Q: The target is the ribosome hibernation promoting factor from Planctomycetota, or possibly one domain of it: MQLNMTGRHIDISDAMRDYSQGKVDKLARYYDRITSVDVICEQEASRYRVEMVVRADHKHTFVAHVDASEFYEAVDLLVDKMGRQLTDHKDKVRNRKHSKTGLRMPEAE

The starting binder is a nanobody: EVQLVESGGGVVQPGGSLRLSCVASRIISRIGDMAWYRQTPGNQRDWLATILDNGKTYYADSVKGRFTVSRDNAKNTVYLQMNSLRPEDTALYYCRDSDRGYWGQGTLVTVSS

In silico complex, binder last:
């Protein structure tokens, strides 16, 4: 899967690229129509802000960001967030009459 | 039903060592990417280390050089070797299966003089 990484005021090391590539490659488990992923990393004092833009077929775009004290932590959290968005999108696209109901039977409590 | 169980926590003096274990339920045929986190009272969980299913490892700066993560896939087990422990390492330590999103119950590590 194509990953482009940009650092603002930070050098992106080989270890950072390798970690990010490995995690981004797992996004295909959530949605297999991803065409590219951009990761923008910025360091501000002792914190990292990492943004991710996932582009998919039919011009669908998914954006998330996190702030964390460690880069690898930020990537972990970011992939979790993005995986949730992609799963929600996939469920809506695949959701026919079988897996969604606007009416929950009132038997809950 | 999937379960991760941490063990090996305890009380240790500063400069000491502990080895934590995380065993996945037999129902899991193969553990995925695994991570260790810790949590102190009143704070969010902090990421410590990740070991990928291919064996590559990554560490938080605060523990790099002191902590080592390893895995034994035959036993569905991940380890955290903690050396040169400090009072600020006192926390509840969790393992996580990052592929499935599961957390263990945690094991308590106390570092006190």

How does it sit on the target?

A: It has no reliable placement, so there are no contacts to describe. All structures and binding outcomes here are computed predictions, not measurements. Residues are numbered sequentially along each chain, not by an antibody scheme. Each candidate is built on and compared with the template, meaning the best design so far.

Q: What does Y58H+S98Y do?

A: It is expected to reduce affinity. CDR2 trades a tyrosine for a smaller ring and CDR3 gains a large one, but the binder still has no dependable pose to explain the decline.

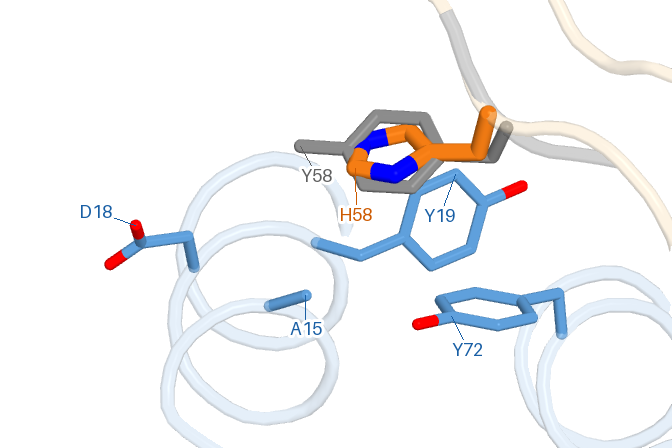
Y58H near target A15, D18, Y19 and Y72, with the old side chain gray, the new one orange and target residues blue. Dashes in these pictures mark polar contacts in a single prediction; the text follows the consensus of the predictions, so the two can differ.

Q: And T50K+S98A?

A: Reduced affinity is expected here too. A long, positive lysine enters CDR2 and a hydroxyl leaves CDR3, while the placement stays uncertain.

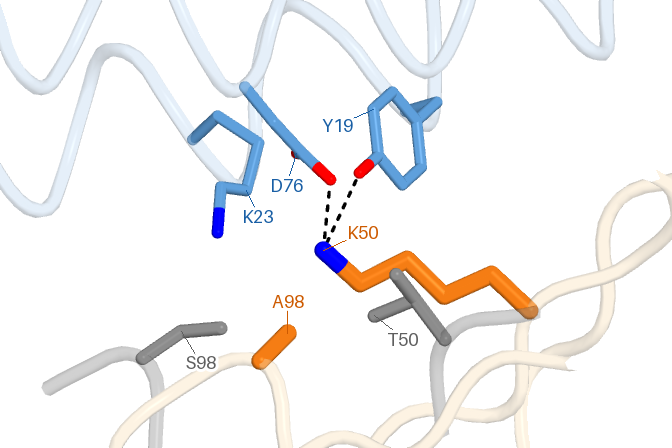
T50K+S98A with target Y19, K23 and D76.

Q: What about two acidic side chains, L52E+S98D?

A: The pair is expected to reduce affinity. Extra negative charge in CDR2 and CDR3 does not settle the binder anywhere, so no contact accounts for the result.

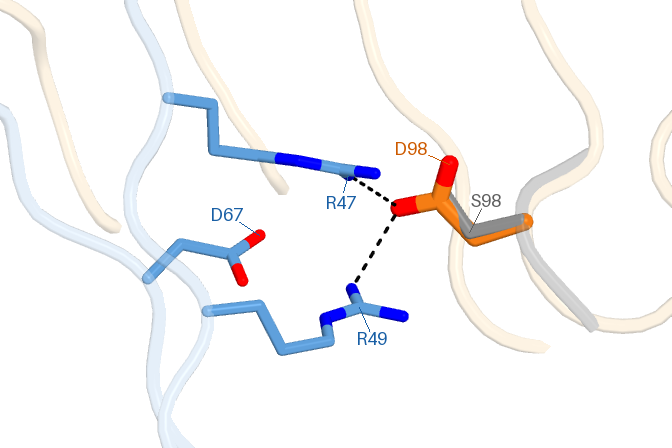
S98D with target R47, R49 and D67, the old binder overlaid on the new pose.

Q: How does D33Q+D53S+Y59W+R96Y fare?

A: The expectation is reduced affinity. Each of the three CDRs loses a charge, and position 59 in CDR2 gains a larger ring. The pose remains unresolved, and the effects cannot be separated.

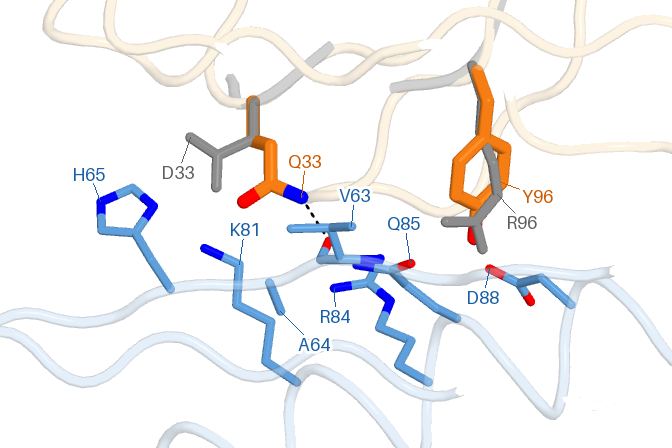
D33Q+R96Y near target H65, K81, R84 and D88, the old binder overlaid on the new pose.

Q: What happens with Y58I+S98K?

A: This candidate is expected to reduce affinity, leaving the starting design as the template. A branched hydrophobic residue in CDR2 and a lysine in CDR3 yield no trustworthy interface to interpret.

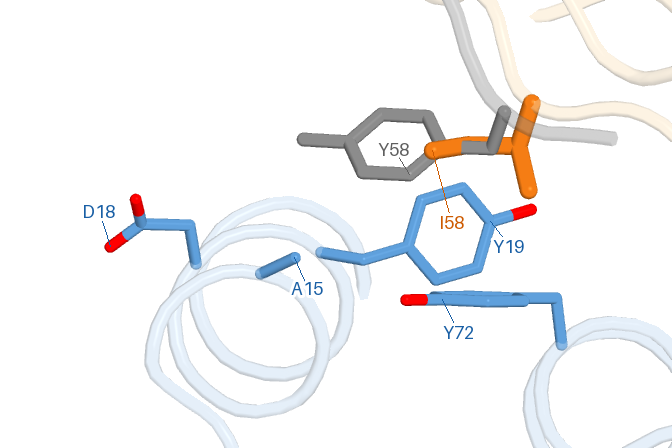
Y58I with target A15, D18, Y19 and Y72.

Q: And Y58A+Y59F?

A: It is expected to enhance affinity greatly, and it becomes the template. The previously unplaced binder now has a defined pose on a mostly helical surface of the target. In CDR2, A58 rests against target Y19 and Y72, while F59 makes no consistent contact. A methyl group plausibly fits beside those two rings where tyrosine, histidine and isoleucine are too bulky. That is an inference, since the two substitutions arrive together.

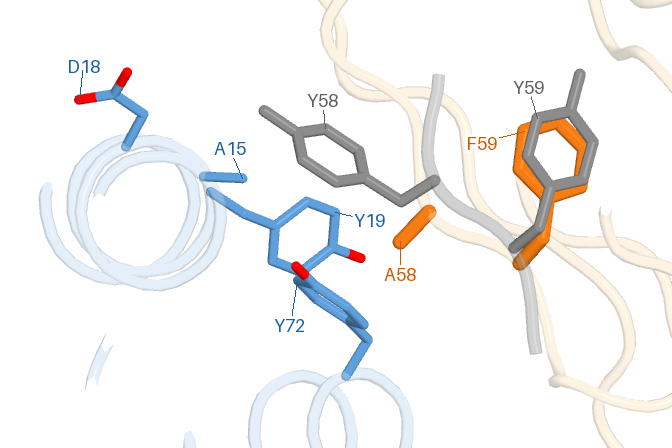
Y58A+Y59F with target A15, D18, Y19 and Y72.

Q: What comes of L52Q+D99E?

A: Enhanced affinity is expected, and both substitutions are carried forward. In CDR2, L52 lies against target Y19, G22 and K23. Glutamine keeps that packing, and its amide adds hydrogen bonds to target K26 and the backbone of Y19. In CDR3, D99 forms salt bridges with target K26 and R29, whereas E99 keeps only the one with R29.

Elsewhere, binder D53 gains a salt bridge with target R29 and binder K56 a hydrogen bond to the backbone of target D18, while binder R96 loses its bridge to target D80. The new polar contacts may outweigh the losses, though neither substitution can take sole credit.

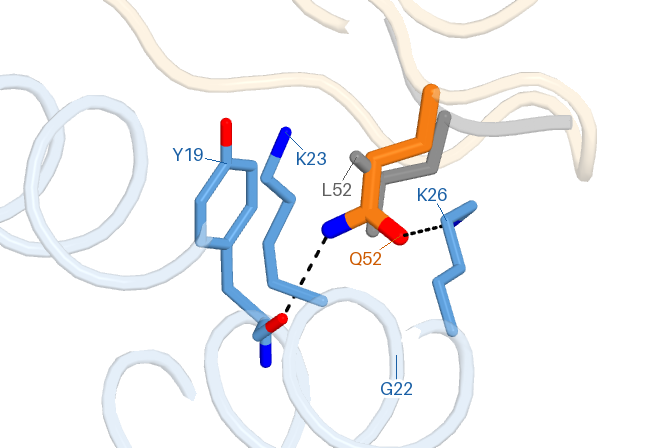
L52Q with target Y19, G22, K23 and K26.

Q: How about T57P+S98H?

A: Expected affinity is about the same, so the template stays. Position 57 in CDR2 only grazes target Y19, as threonine or as proline. In CDR3, S98 brushes target K23 and D80, while histidine packs against target D76 and D80 and hydrogen-bonds to the latter. Binder K56 also gains packing with target Y19, and binder R96 recovers its bridge to target D80. These added contacts bring no clear predicted benefit, for reasons that are not apparent.

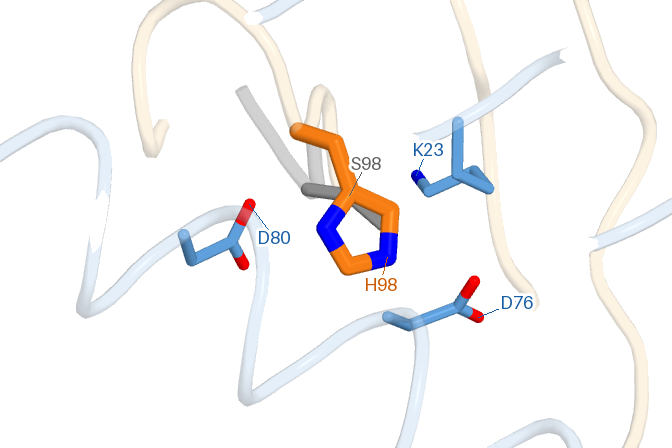
S98H with target K23, D76 and D80.

Q: What does D33T+D53T give?

A: It is expected to reduce affinity sharply. In the template, D33 in CDR1 forms salt bridges with target K23 and K26, and D53 in CDR2 with target K26 and R29. With both replaced by neutral threonine, the defined pose disappears. This basic patch probably needs negative charge opposite it.

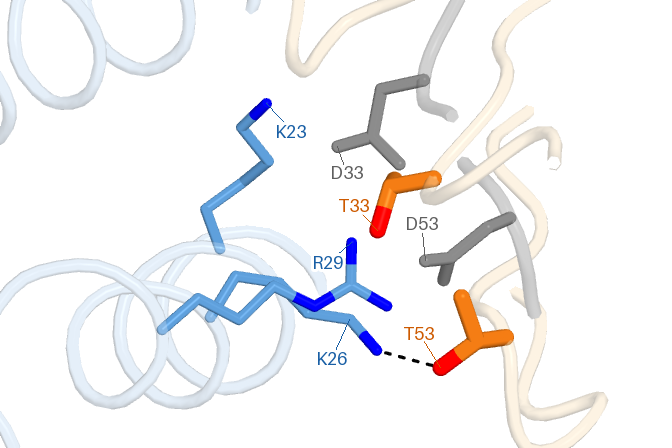
D33T+D53T with target K23, K26 and R29.

Q: And D33N+E99D?

A: A large reduction in affinity is expected, and the placement becomes unreliable. Asparagine has nearly the shape of D33 but lacks the charge to pair with target K23 and K26. Position 99, which faces target R29, stays acidic and returns to a residue that an earlier template accommodates. That casts suspicion on the lost charge at 33 without isolating it.

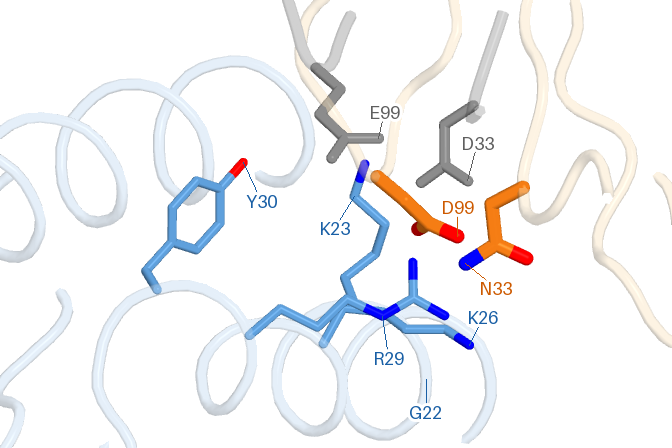
D33N+E99D with target G22, K23, K26, R29 and Y30.

Q: What about D33Y+T57I?

A: This pair is expected to reduce affinity greatly. A bulky, neutral ring replaces the carboxylate that pairs with target K23 and K26, and isoleucine replaces a threonine that hardly reaches target Y19. No clear pose survives, which is consistent with a need for those salt bridges.

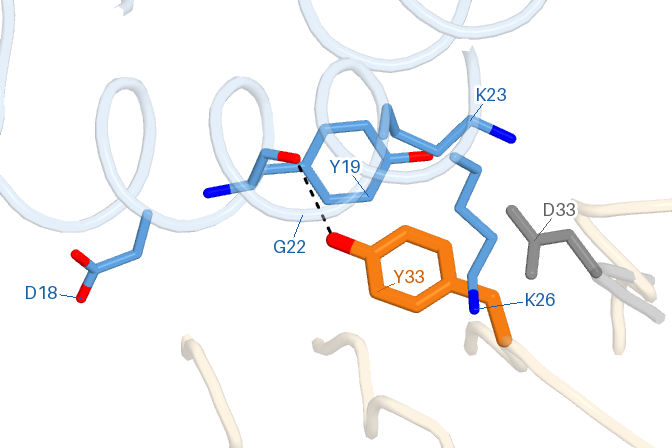
D33Y with target D18, Y19, G22, K23 and K26.

Q: How does K56Y+S98W turn out?

A: Much reduced affinity is expected, with no settled pose. In CDR2, K56 forms a salt bridge with target D18 and a hydrogen bond to its backbone, and tyrosine cannot supply that charge. In CDR3, tryptophan may be too large for the space beside target K23 and D80. Either change could be responsible.

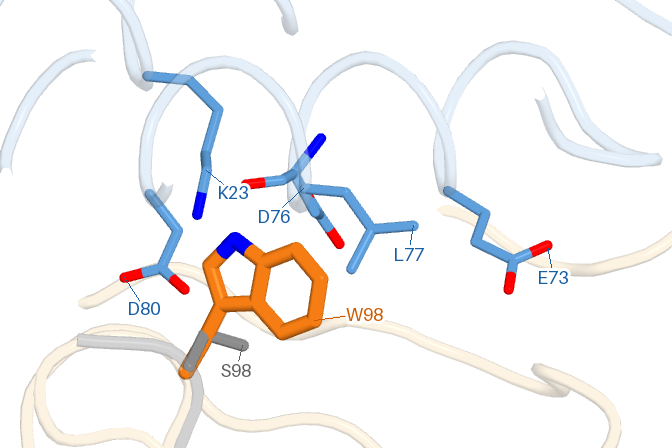
S98W with target K23, E73, D76, L77 and D80, the candidate overlaid on the template's pose.

Q: What is the effect of D33L+T50G+E99W+G101R?

A: The set is expected to reduce affinity severely, and the binder loses its defined position. The acids at 33 and 99, partners of the target's basic patch, become hydrophobic. Glycine removes the side chain of T50, which packs against target Y19 and D76 and hydrogen-bonds to D76. Arginine adds positive charge in CDR3, where G101 has no lasting contact. No single cause can be picked out.

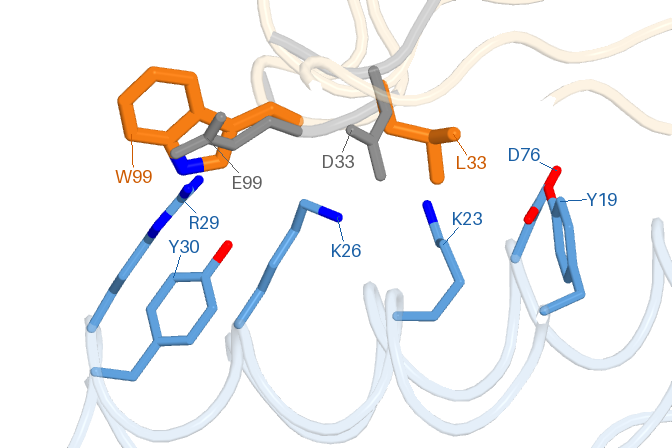
D33L+E99W near target K23, K26, R29 and Y30, the candidate overlaid on the template's pose.

Q: And T50R+E99L?

A: Affinity is expected to be greatly reduced, and the pose becomes uncertain. Arginine could in principle pair with target D76, but it may not fit where the compact T50 sits against target Y19. Leucine, meanwhile, cannot keep the salt bridge from binder E99 to target R29.

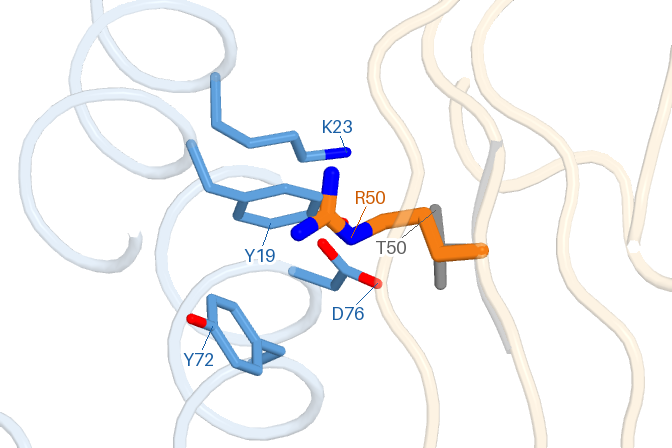
T50R with target Y19, K23, Y72 and D76, the candidate overlaid on the template's pose.

Q: What follows from T57G+A58L?

A: It is expected to reduce affinity steeply, leaving no dependable placement. Leucine may crowd target Y19 and Y72, where A58 fits, in keeping with the other large residues tried there. Glycine in place of T57, at the edge of the interface, could also make CDR2 more flexible.

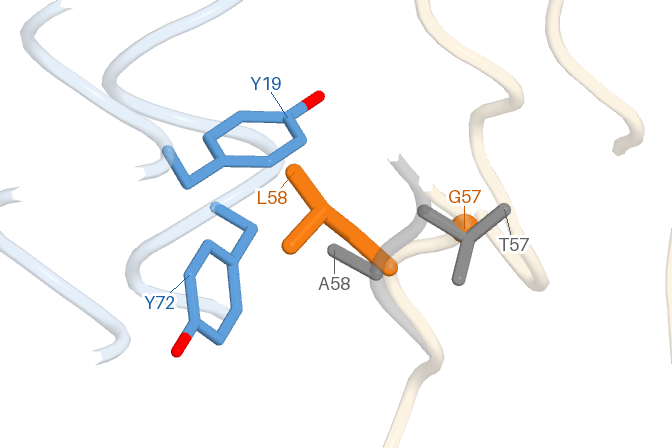
T57G+A58L with target Y19 and Y72, the candidate overlaid on the template's pose.

Q: How about D33W+K56N?

A: The expected result is a large reduction in affinity. Both substitutions remove a charge that has a partner: binder D33 pairs with target K23 and K26, and binder K56 with target D18. The pose is no longer resolved, as with every replacement of D33 on this template.

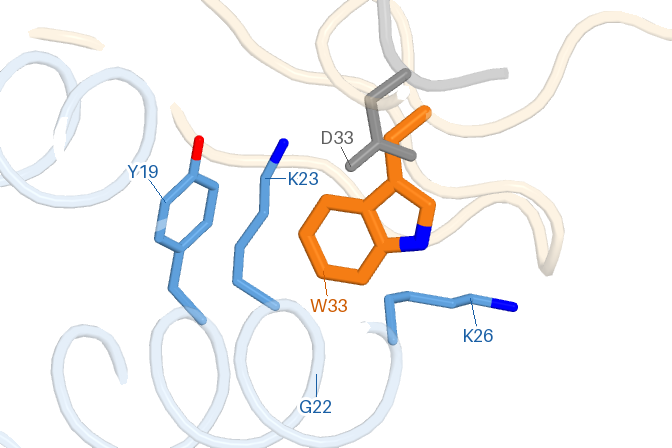
D33W with target Y19, G22, K23 and K26.

Q: What does T57L+E99Y do?

A: It is expected to reduce affinity by a wide margin. The binder shifts, and neither new side chain keeps a regular contact with the target. The bridge from binder E99 to target R29 is gone, as is the hydrogen bond from binder K56 to the backbone of target D18. An acid at 99 may help hold the orientation.

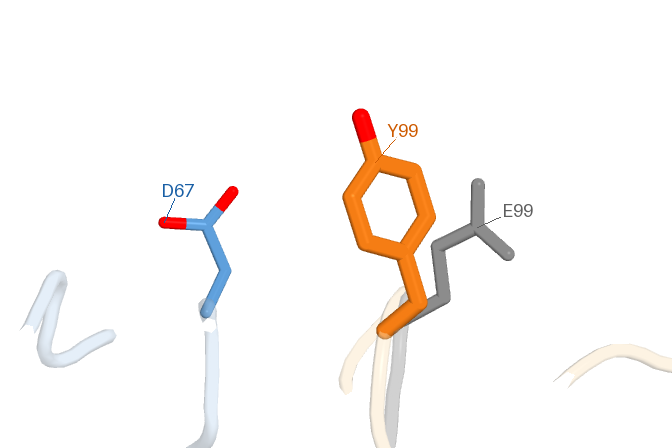
E99Y with target D67, the old binder overlaid on the new pose.

Q: And T50S+Q52A+T57S+S98L?

A: Greatly reduced affinity is expected. Binder S50 keeps the hydrogen bond to target D76 but loses threonine's packing against target Y19 and D76. Binder A52 gives up glutamine's packing and hydrogen bonds and merely skims target K26. Position 57 still grazes target Y19, and binder L98 gains packing with target D76. The smaller CDR2 side chains probably leave the interface underfilled.

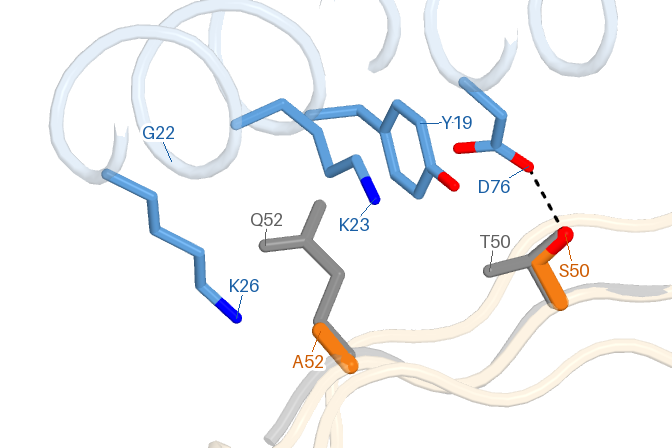
T50S+Q52A with target Y19, G22, K23, K26 and D76.

Q: What about D53E+K56I+T57I+E99D?

A: This candidate is expected to enhance affinity and becomes the template. Binder E53 preserves the salt bridges with target K26 and R29. Binder I56 exchanges lysine's polar contacts with target D18 for packing against target D18 and Y19, while position 57 still only brushes Y19. Binder D99 keeps the bridge to target R29 and adds packing and a salt bridge with target K26, although binder Q52 loses its hydrogen bond to that lysine. Better packing and charge pairing may both contribute, but their shares are unknown.

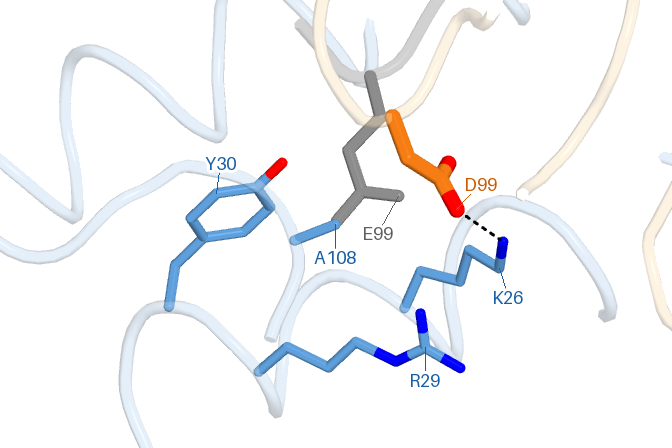
E99D with target K26, R29, Y30 and A108.

Q: Which design is best overall?

A: That template, whose expected affinity is greatly enhanced over the start. It carries L52Q+D53E+K56I+T57I+Y58A+Y59F, with position 99 back at its original aspartate: EVQLVESGGGVVQPGGSLRLSCVASRIISRIGDMAWYRQTPGNQRDWLATIQENGIIAFADSVKGRFTVSRDNAKNTVYLQMNSLRPEDTALYYCRDSDRGYWGQGTLVTVSS

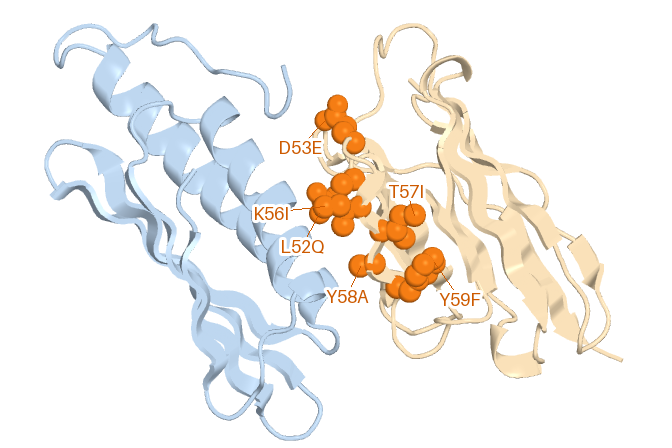
The final complex, with the target pale blue, the binder pale orange and side chains that differ from the start as orange spheres.

Q: So what does this target want from a binder?

A: The predictions favor acidic side chains facing target K23, K26 and R29: aspartate at binder position 33, and aspartate or glutamate at 53 and 99. Around target Y19 they favor a closely fitted CDR2. That means threonine at 50 to pack and to hydrogen-bond with target D76, glutamine at 52 to pack and reach the helix backbone, and a small alanine at 58 beside target Y72. Isoleucine at 56 adds packing, though lysine is also accommodated.

The framework takes part in the confidently modelled final interface too, although no candidate varies it. Binder W47 lies against target E70, Y72 and E73, and binder A60 against E70. Binder D61 makes a backbone hydrogen bond with target E70, despite their like charges being close.

The predictions argue against removing the acids at 33, 53 and 99, enlarging 58, shrinking 50 and 52, or putting a long positive side chain at 50. Each of these lessons is inferred from substitutions made in combination.